Tuning a minibinder against an FCP1 homology domain

The target was an FCP1 homology domain-containing protein from Spirochaetia, and the sequence used may represent just one domain of it.

Target sequence: MKLVFDMDNTLSDDFGNKLRPGIKPLLERLKKEGHSLILWTNSGRARAIEILKRNELYEFFDTRIYREDYDPENKKLMKDISLIQADILIDDDPAEIAFNQKNKQKAILVKAYRGKEVETDEEETLKIYKAIQKVNKPFWLF

The site spanned helices, strands and loops. It combined hydrophobic target residues, including W40, I65, Y70, L83 and I84, with charged ones such as R45, R64 and D69. The binder was a 66-residue miniprotein that met this surface with two helices.

Starting binder: NLLRLAFRAYLILRRLIEDGNSSAAAQFLARAAKKLFLALRRRYDDENDDDDDDDDRRRRRRRRRR

The predicted pose of the binder on its target:
Amino acid sequence: MKLVFDMDNTLSDDFGNKLRPGIKPLLERLKKEGHSLILWTNSGRARAIEILKRNELYEFFDTRIYREDYDPENKKLMKDISLIQADILIDDDPAEIAFNQKNKQKAILVKAYRGKEVETDEEETLKIYKAIQKVNKPFWLF
Amino acid sequence: NLLRLAFRAYLILRRLIEDGNSSAAAQFLARAAKKLFLALRRRYDDENDDDDDDDDRRRRRRRRRR
Repeated sequence: MKLVFDMDNTLSDDFGNKLRPGIKPLLERLKKEGHSLILWTNSGRARAIEILKRNELYEFFDTRIYREDYDPENKKLMKDISLIQADILIDDDPAEIAFNQKNKQKAILVKAYRGKEVETDEEETLKIYKAIQKVNKPFWLF
Repeated sequence: NLLRLAFRAYLILRRLIEDGNSSAAAQFLARAAKKLFLALRRRYDDENDDDDDDDDRRRRRRRRRR
């Protein structure tokens, strides 16, 4: 599947200083299972590249979409994942989730990661994986 | 759909440039594809606003940045 990940508060904290616990193993596993990973962030290109490279996440993504690519005038345009025929959006912003669901796209709302290490953050990464697996293995296949 | 084609063409051309194929032609085509995508998206948003059954929903598309 084509899986679209937000960066801020999904992969990392607000400043790109800490990664969500378990996020790297999740991305590694998804790639090993044959998924295509796409980064789509409203963050500017320079900031996003710096955060991705500093945290060794840059090479996980086959495609990286920054604010300048889809919303250069900063008009708060939504991440319409149908434009790239993606399968799932993973994002902490309820508005992005609601937009894509209204546009008949699958989307997984995640708890915003703020850099505070709490036990529920590891559970959130497991929940993300399980939600992706439900889309990948619908009931009628088993 | 021209909108999807233009955006995907832009992303493909940008990837070629990032991978070292930074010829003047590739850069020109990438800029042209991006301009086409953005122009088509503005036109599409205007047409959808006209076609919506509920006008109240159109005005609620503002979102917070992250």

All structures and changes in binding described here came from computation, not measurement. Each design was made from the best one so far, called the template.

1. For R4Q and R8I, both in the binder's first helix, predicted binding was much higher. Q4 kept the arginine's hydrogen bond to the backbone of target S82 and its contact with L83. Binder R8 had hydrogen-bonded to target Q85 but sat near the positive K2, whereas I8 rested against target I84. Trading repulsion for hydrophobic contact may have helped, though the pose shifted and neither substitution was tested alone. Both entered the template.

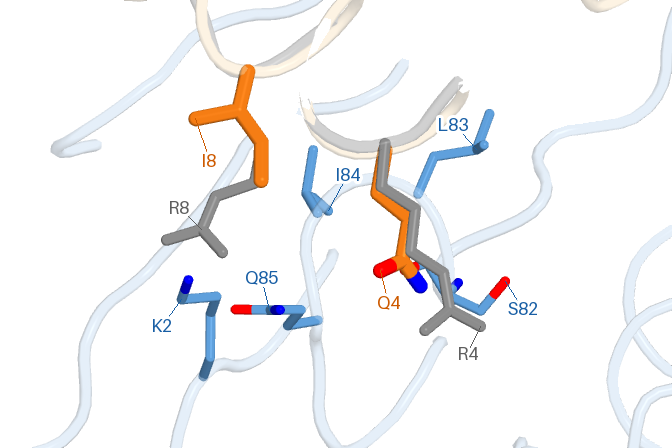
R4Q and R8I, with old side chains in gray, new ones in orange, and target K2, S82, L83, I84 and Q85 in blue. These views use one predicted model apiece and draw its polar contacts as dashes; the discussion ignores those that don't recur across predictions.

2. Judged against the template, I8E and the loop substitution R65E gave greatly diminished predicted binding. E8 still touched target I84 and hydrogen-bonded to Q85, while E65 only grazed target R67. The pose moved, and binder E18 lost its salt bridge to target R45. A charge beside the hydrophobic I84 may have been costly. The pair was dropped.

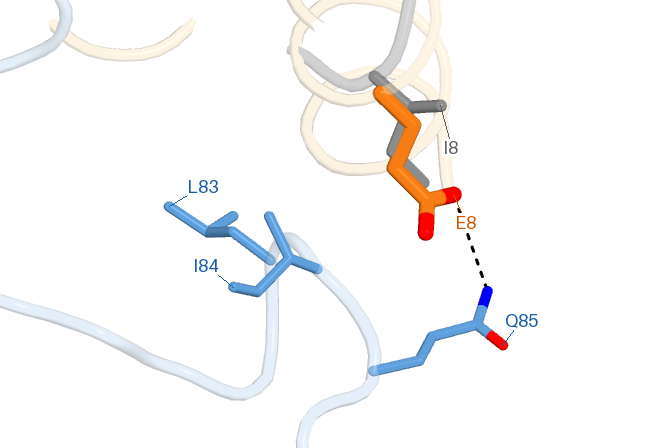
I8E beside target L83, I84 and Q85.

3. With R14S in the first helix, the binder was predicted to outbind the template. R14 had made a salt bridge to target D69 and a hydrogen bond to the R64 backbone, while serine scarcely reached D69. However, the binder shifted, and its E18 gained a salt bridge to target R64, plus packing and a hydrogen bond with Y58. The smaller residue probably allowed a better fit elsewhere. R14S was carried forward.

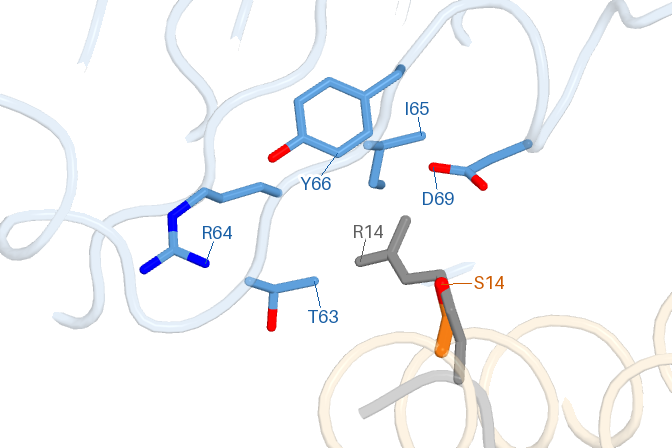
R14S with target T63, R64, I65, Y66 and D69.

4. The modelled interaction of the L38V and D45N variant lost strength against the template. In the second helix, L38 had leaned on target P72, which the shorter valine hardly reached, and N45 lost a faint contact with target L77. Binder R41 also moved its hydrogen bond from the backbone of target M78 to that of Y70. Looser packing may explain the loss, and neither substitution was kept.

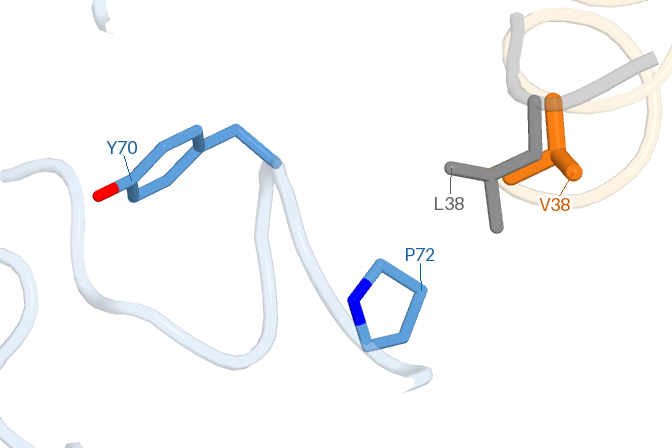
L38V near target Y70 and P72.

5. For F7I, computed binding was lower. In the first helix, F7 had nestled among target W40, I65, Y70, L83 and I84. Isoleucine reached only L83 and I84 in a shifted pose, suggesting that it was too small to span this hydrophobic patch. F7 stayed.

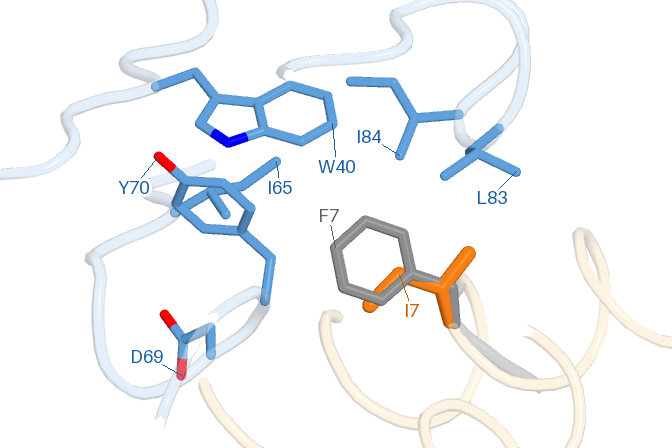
F7I with target W40, I65, Y70, L83 and I84.

6. Compared with the template, L5A and D45L diminished predicted binding. Binder position 5 had no steady target contact before or after. L45 settled against target L77, and binder L11 gained contact with target D69 as the pose moved. These contacts did not explain the decline, and the template stood.

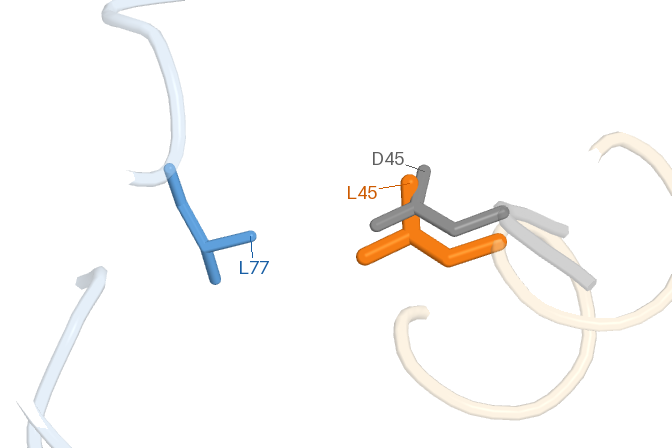
D45L beside target L77.

7. With R41W in place, the binder was predicted to fall far short of the template. From the second helix, R41 had lain against target L77 and hydrogen-bonded to the M78 backbone. The variant could not be placed reliably on the target and was discarded. A bulky ring may be a poor replacement for arginine's flexible stem and polar tip.

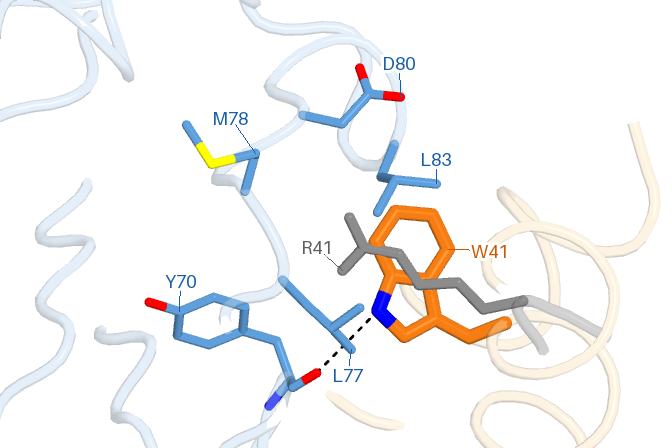
R41W with target Y70, L77, M78, D80 and L83.

8. The computed interaction of the R15N and R41Y variant was much weaker than the template's. In the first helix, N15 traded a hydrogen bond to the backbone of target D62 for one to the backbone of R64. Y41 retained the contacts with target L77 and M78 and added L83, while binder D19 gained a hydrogen bond to target Y58. The pose shifted, but the contacts offered no clear reason for the loss. The pair was set aside.

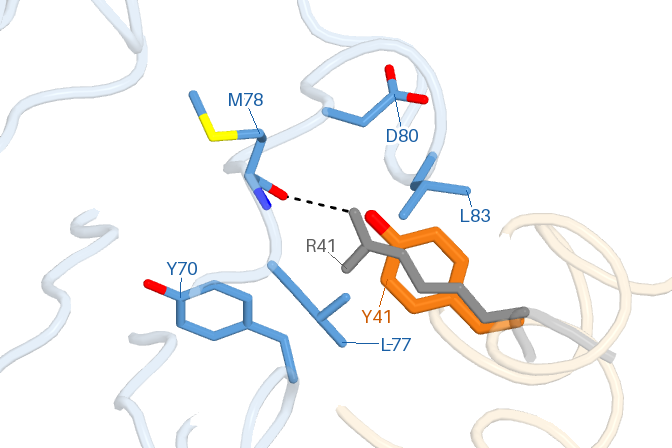
R41Y with target Y70, L77, M78, D80 and L83.

9. For F7V and I8L, predicted binding was far lower. V7 merely brushed target L83 and I84, and L8 lost isoleucine's hold on I84. Binder F37 also parted from target L83. New contacts, including a hydrogen bond from binder Q4 to target Q85, apparently could not offset the thinner hydrophobic packing. Neither substitution was kept.

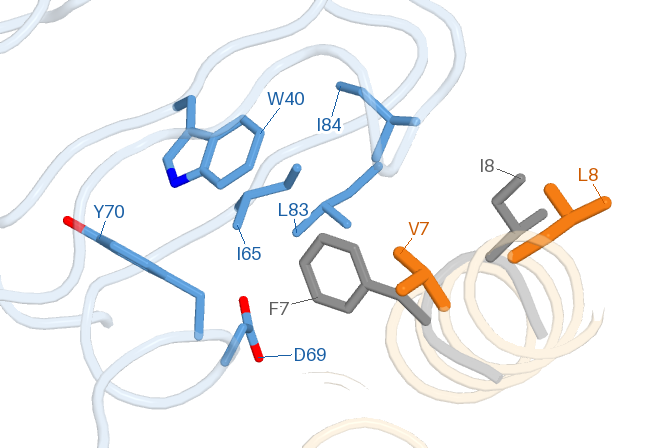
F7V and I8L with target W40, I65, Y70, L83 and I84.

10. Judged against the template, F7L sharply reduced modelled binding. Leucine held on to target L83 and I84 but missed W40, I65 and Y70, and binder I8 lost contact with I84. Hydrophobicity alone seemed insufficient without the ring's broad face, and F7 remained.

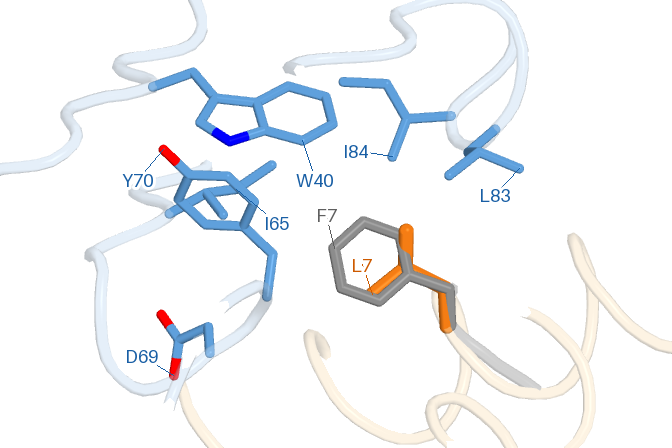
F7L with target W40, I65, Y70, L83 and I84.

11. With Y10K and E18L in the first helix, the binder was predicted to underperform the template badly. Y10 had rested on target D69 and hydrogen-bonded to it. E18 had formed salt bridges with target R45 and R64 and hydrogen bonds with Y58 and Y66. The variant had no dependable pose, and either substitution could have been responsible. Both were dropped.

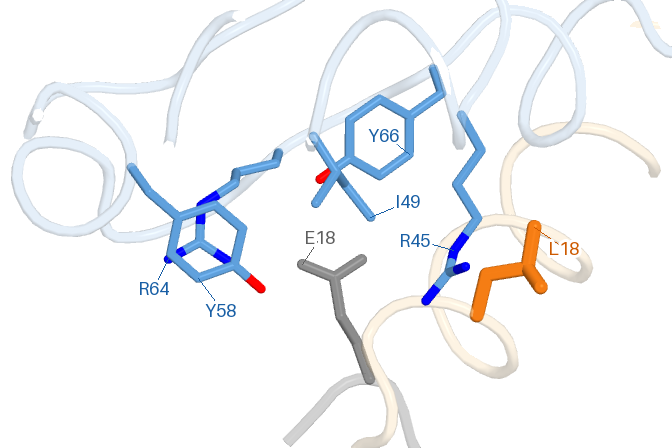
E18L laid onto the earlier design's pose, with target R45, I49, Y58, R64 and Y66.

12. The predicted interaction of the D52G variant kept roughly the template's strength. This binder loop position made no lasting target contact as either aspartate or glycine, which probably explains the indifference. The template was unchanged.

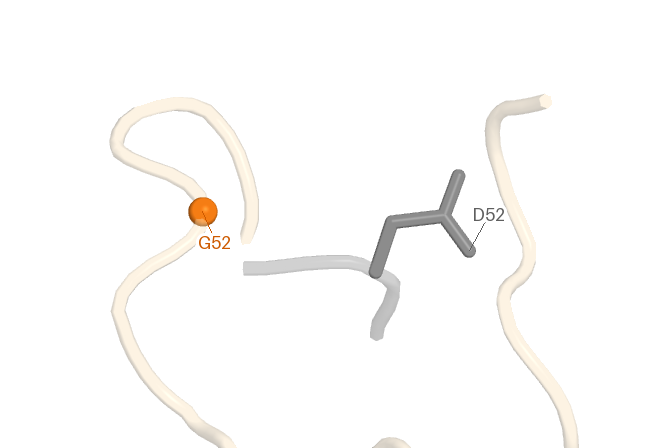
D52G, with the old binder laid onto the new pose and no target residue close enough to draw.

13. For E18L alone, computed binding was much lower. In a shifted pose, leucine touched only target R45. It could not reproduce glutamate's salt bridges or hydrogen bonds, so the lost polar network was the likely cause. E18 stayed, and the separate effect of Y10K in design 11 remained unknown.

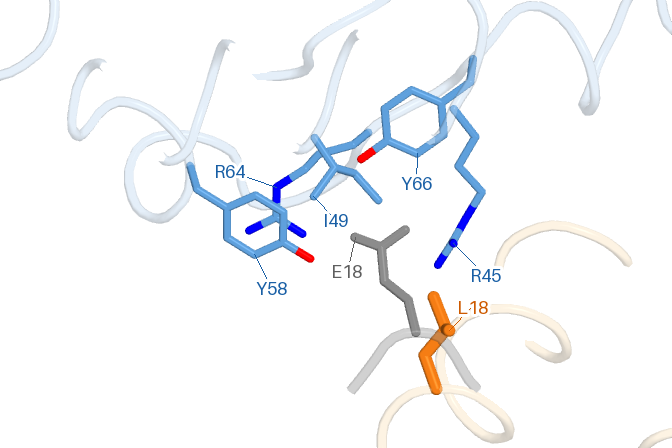
E18L with target R45, I49, Y58, R64 and Y66.

14. Relative to the template, F7N greatly diminished predicted binding, and no reliable pose emerged. A small polar amide was presumably ill suited to the hydrophobic patch that phenylalanine had covered. F7 was retained.

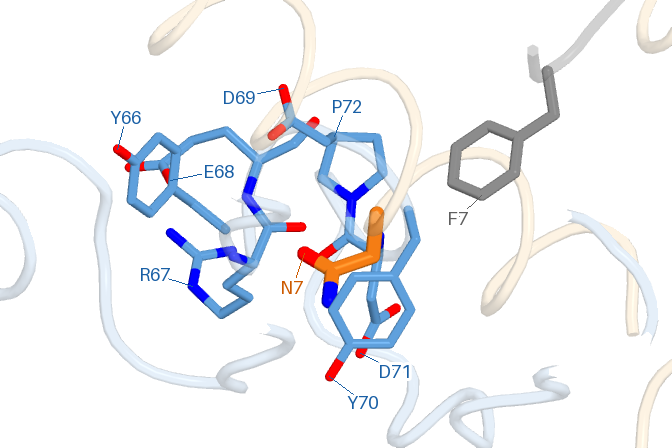
F7N laid onto the earlier design's pose, with target residues Y66 through P72.

15. With L3M and R15N in the first helix, the binder was expected to outbind the template. M3 kept leucine's contact with target L83. N15 gave up the bond to the target D62 backbone and lay against R64, hydrogen-bonding to both its backbone and side chain. Binder D19 gained a hydrogen bond to target Y58, and binder L11 reached target D69. A neutral amide plausibly suited the positive R64 better than arginine did, though neither substitution was isolated. Both joined the template. The result also made R41Y the likelier culprit in design 8.

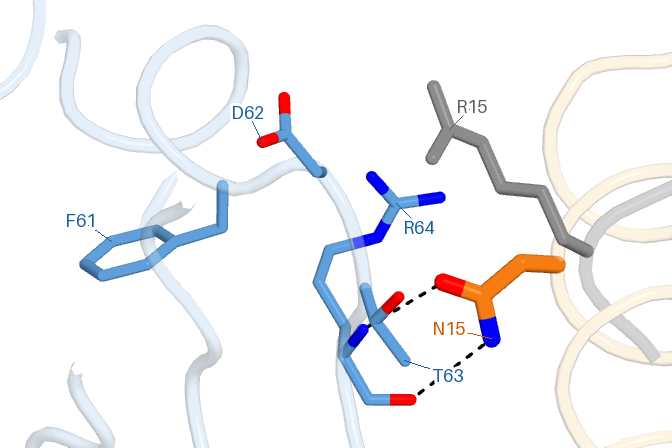
R15N with target F61, D62, T63 and R64.

16. The modelled interaction of the D45L and D54E variant was about as strong as the template's. Like aspartate, L45 only skimmed target L77, and binder loop position 54 made no steady contact. The pose shifted and binder R41 gained a hydrogen bond to the target Y70 backbone, without evident benefit. The template stood.

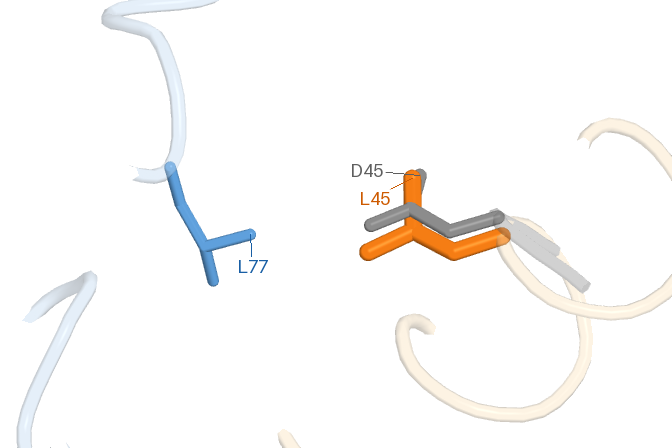
D45L near target L77.

17. For R42K and D54E, predicted binding was about steady. In the second helix, R42 had sat near the like-charged target K75, whereas neither K42 nor E54 engaged the target consistently. Lysine preserved the positive charge, so perhaps little had changed. Neither substitution was adopted.

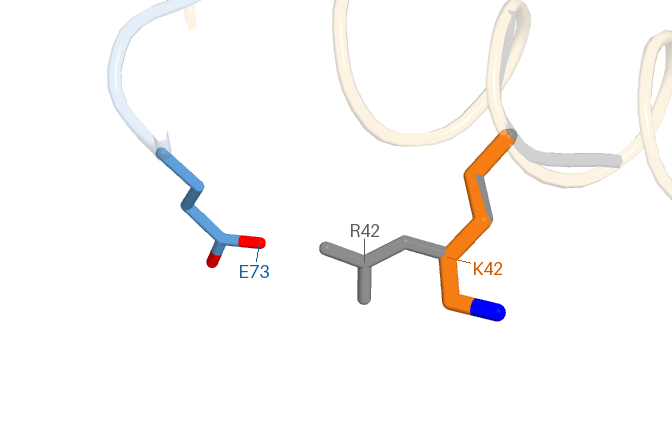
R42K with target E73.

The best binder overall was design 15, carrying L3M, R4Q, R8I, R14S and R15N. It was predicted to bind far better than the starting binder, with a confidently modelled interface.

Final binder: NLMQLAFIAYLILSNLIEDGNSSAAAQFLARAAKKLFLALRRRYDDENDDDDDDDDRRRRRRRRRR

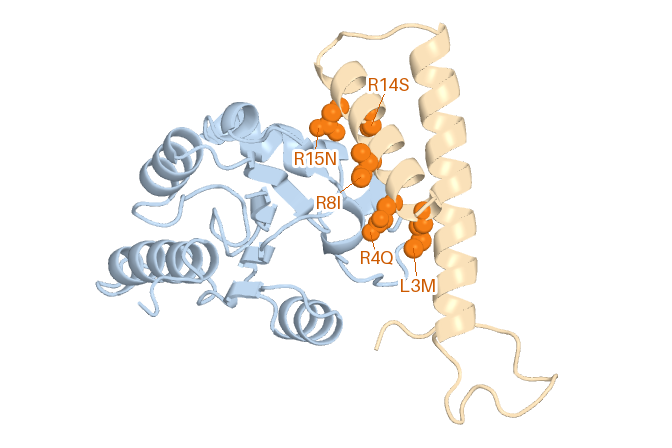
The final complex, with the target in pale blue, the binder in pale orange and side chains that differ from the start as orange spheres.

Taken together, the predictions favored a first helix with a hydrophobic anchor and a polar one. The hydrophobic anchor was the aromatic F7, set against target W40, Y70, L83 and I84 and supported by nonpolar binder residues at 3, 8 and 11. The polar anchor was E18, whose carboxylate engaged target R45, R64, Y58 and Y66, with binder D19 alongside. Around these anchors, the best design had hydrogen-bonding residues at 4 and 10, a small serine at 14 and a neutral amide at 15.

On the second helix, the predictions favored arginine at 41 and, less certainly, leucine at 38, while the changes tried at 42, 52 and 54 mattered little. They argued against smaller side chains at 7, a hydrophobic replacement at 18, aromatic rings at 41 and, more tentatively, a charge of either sign at 8.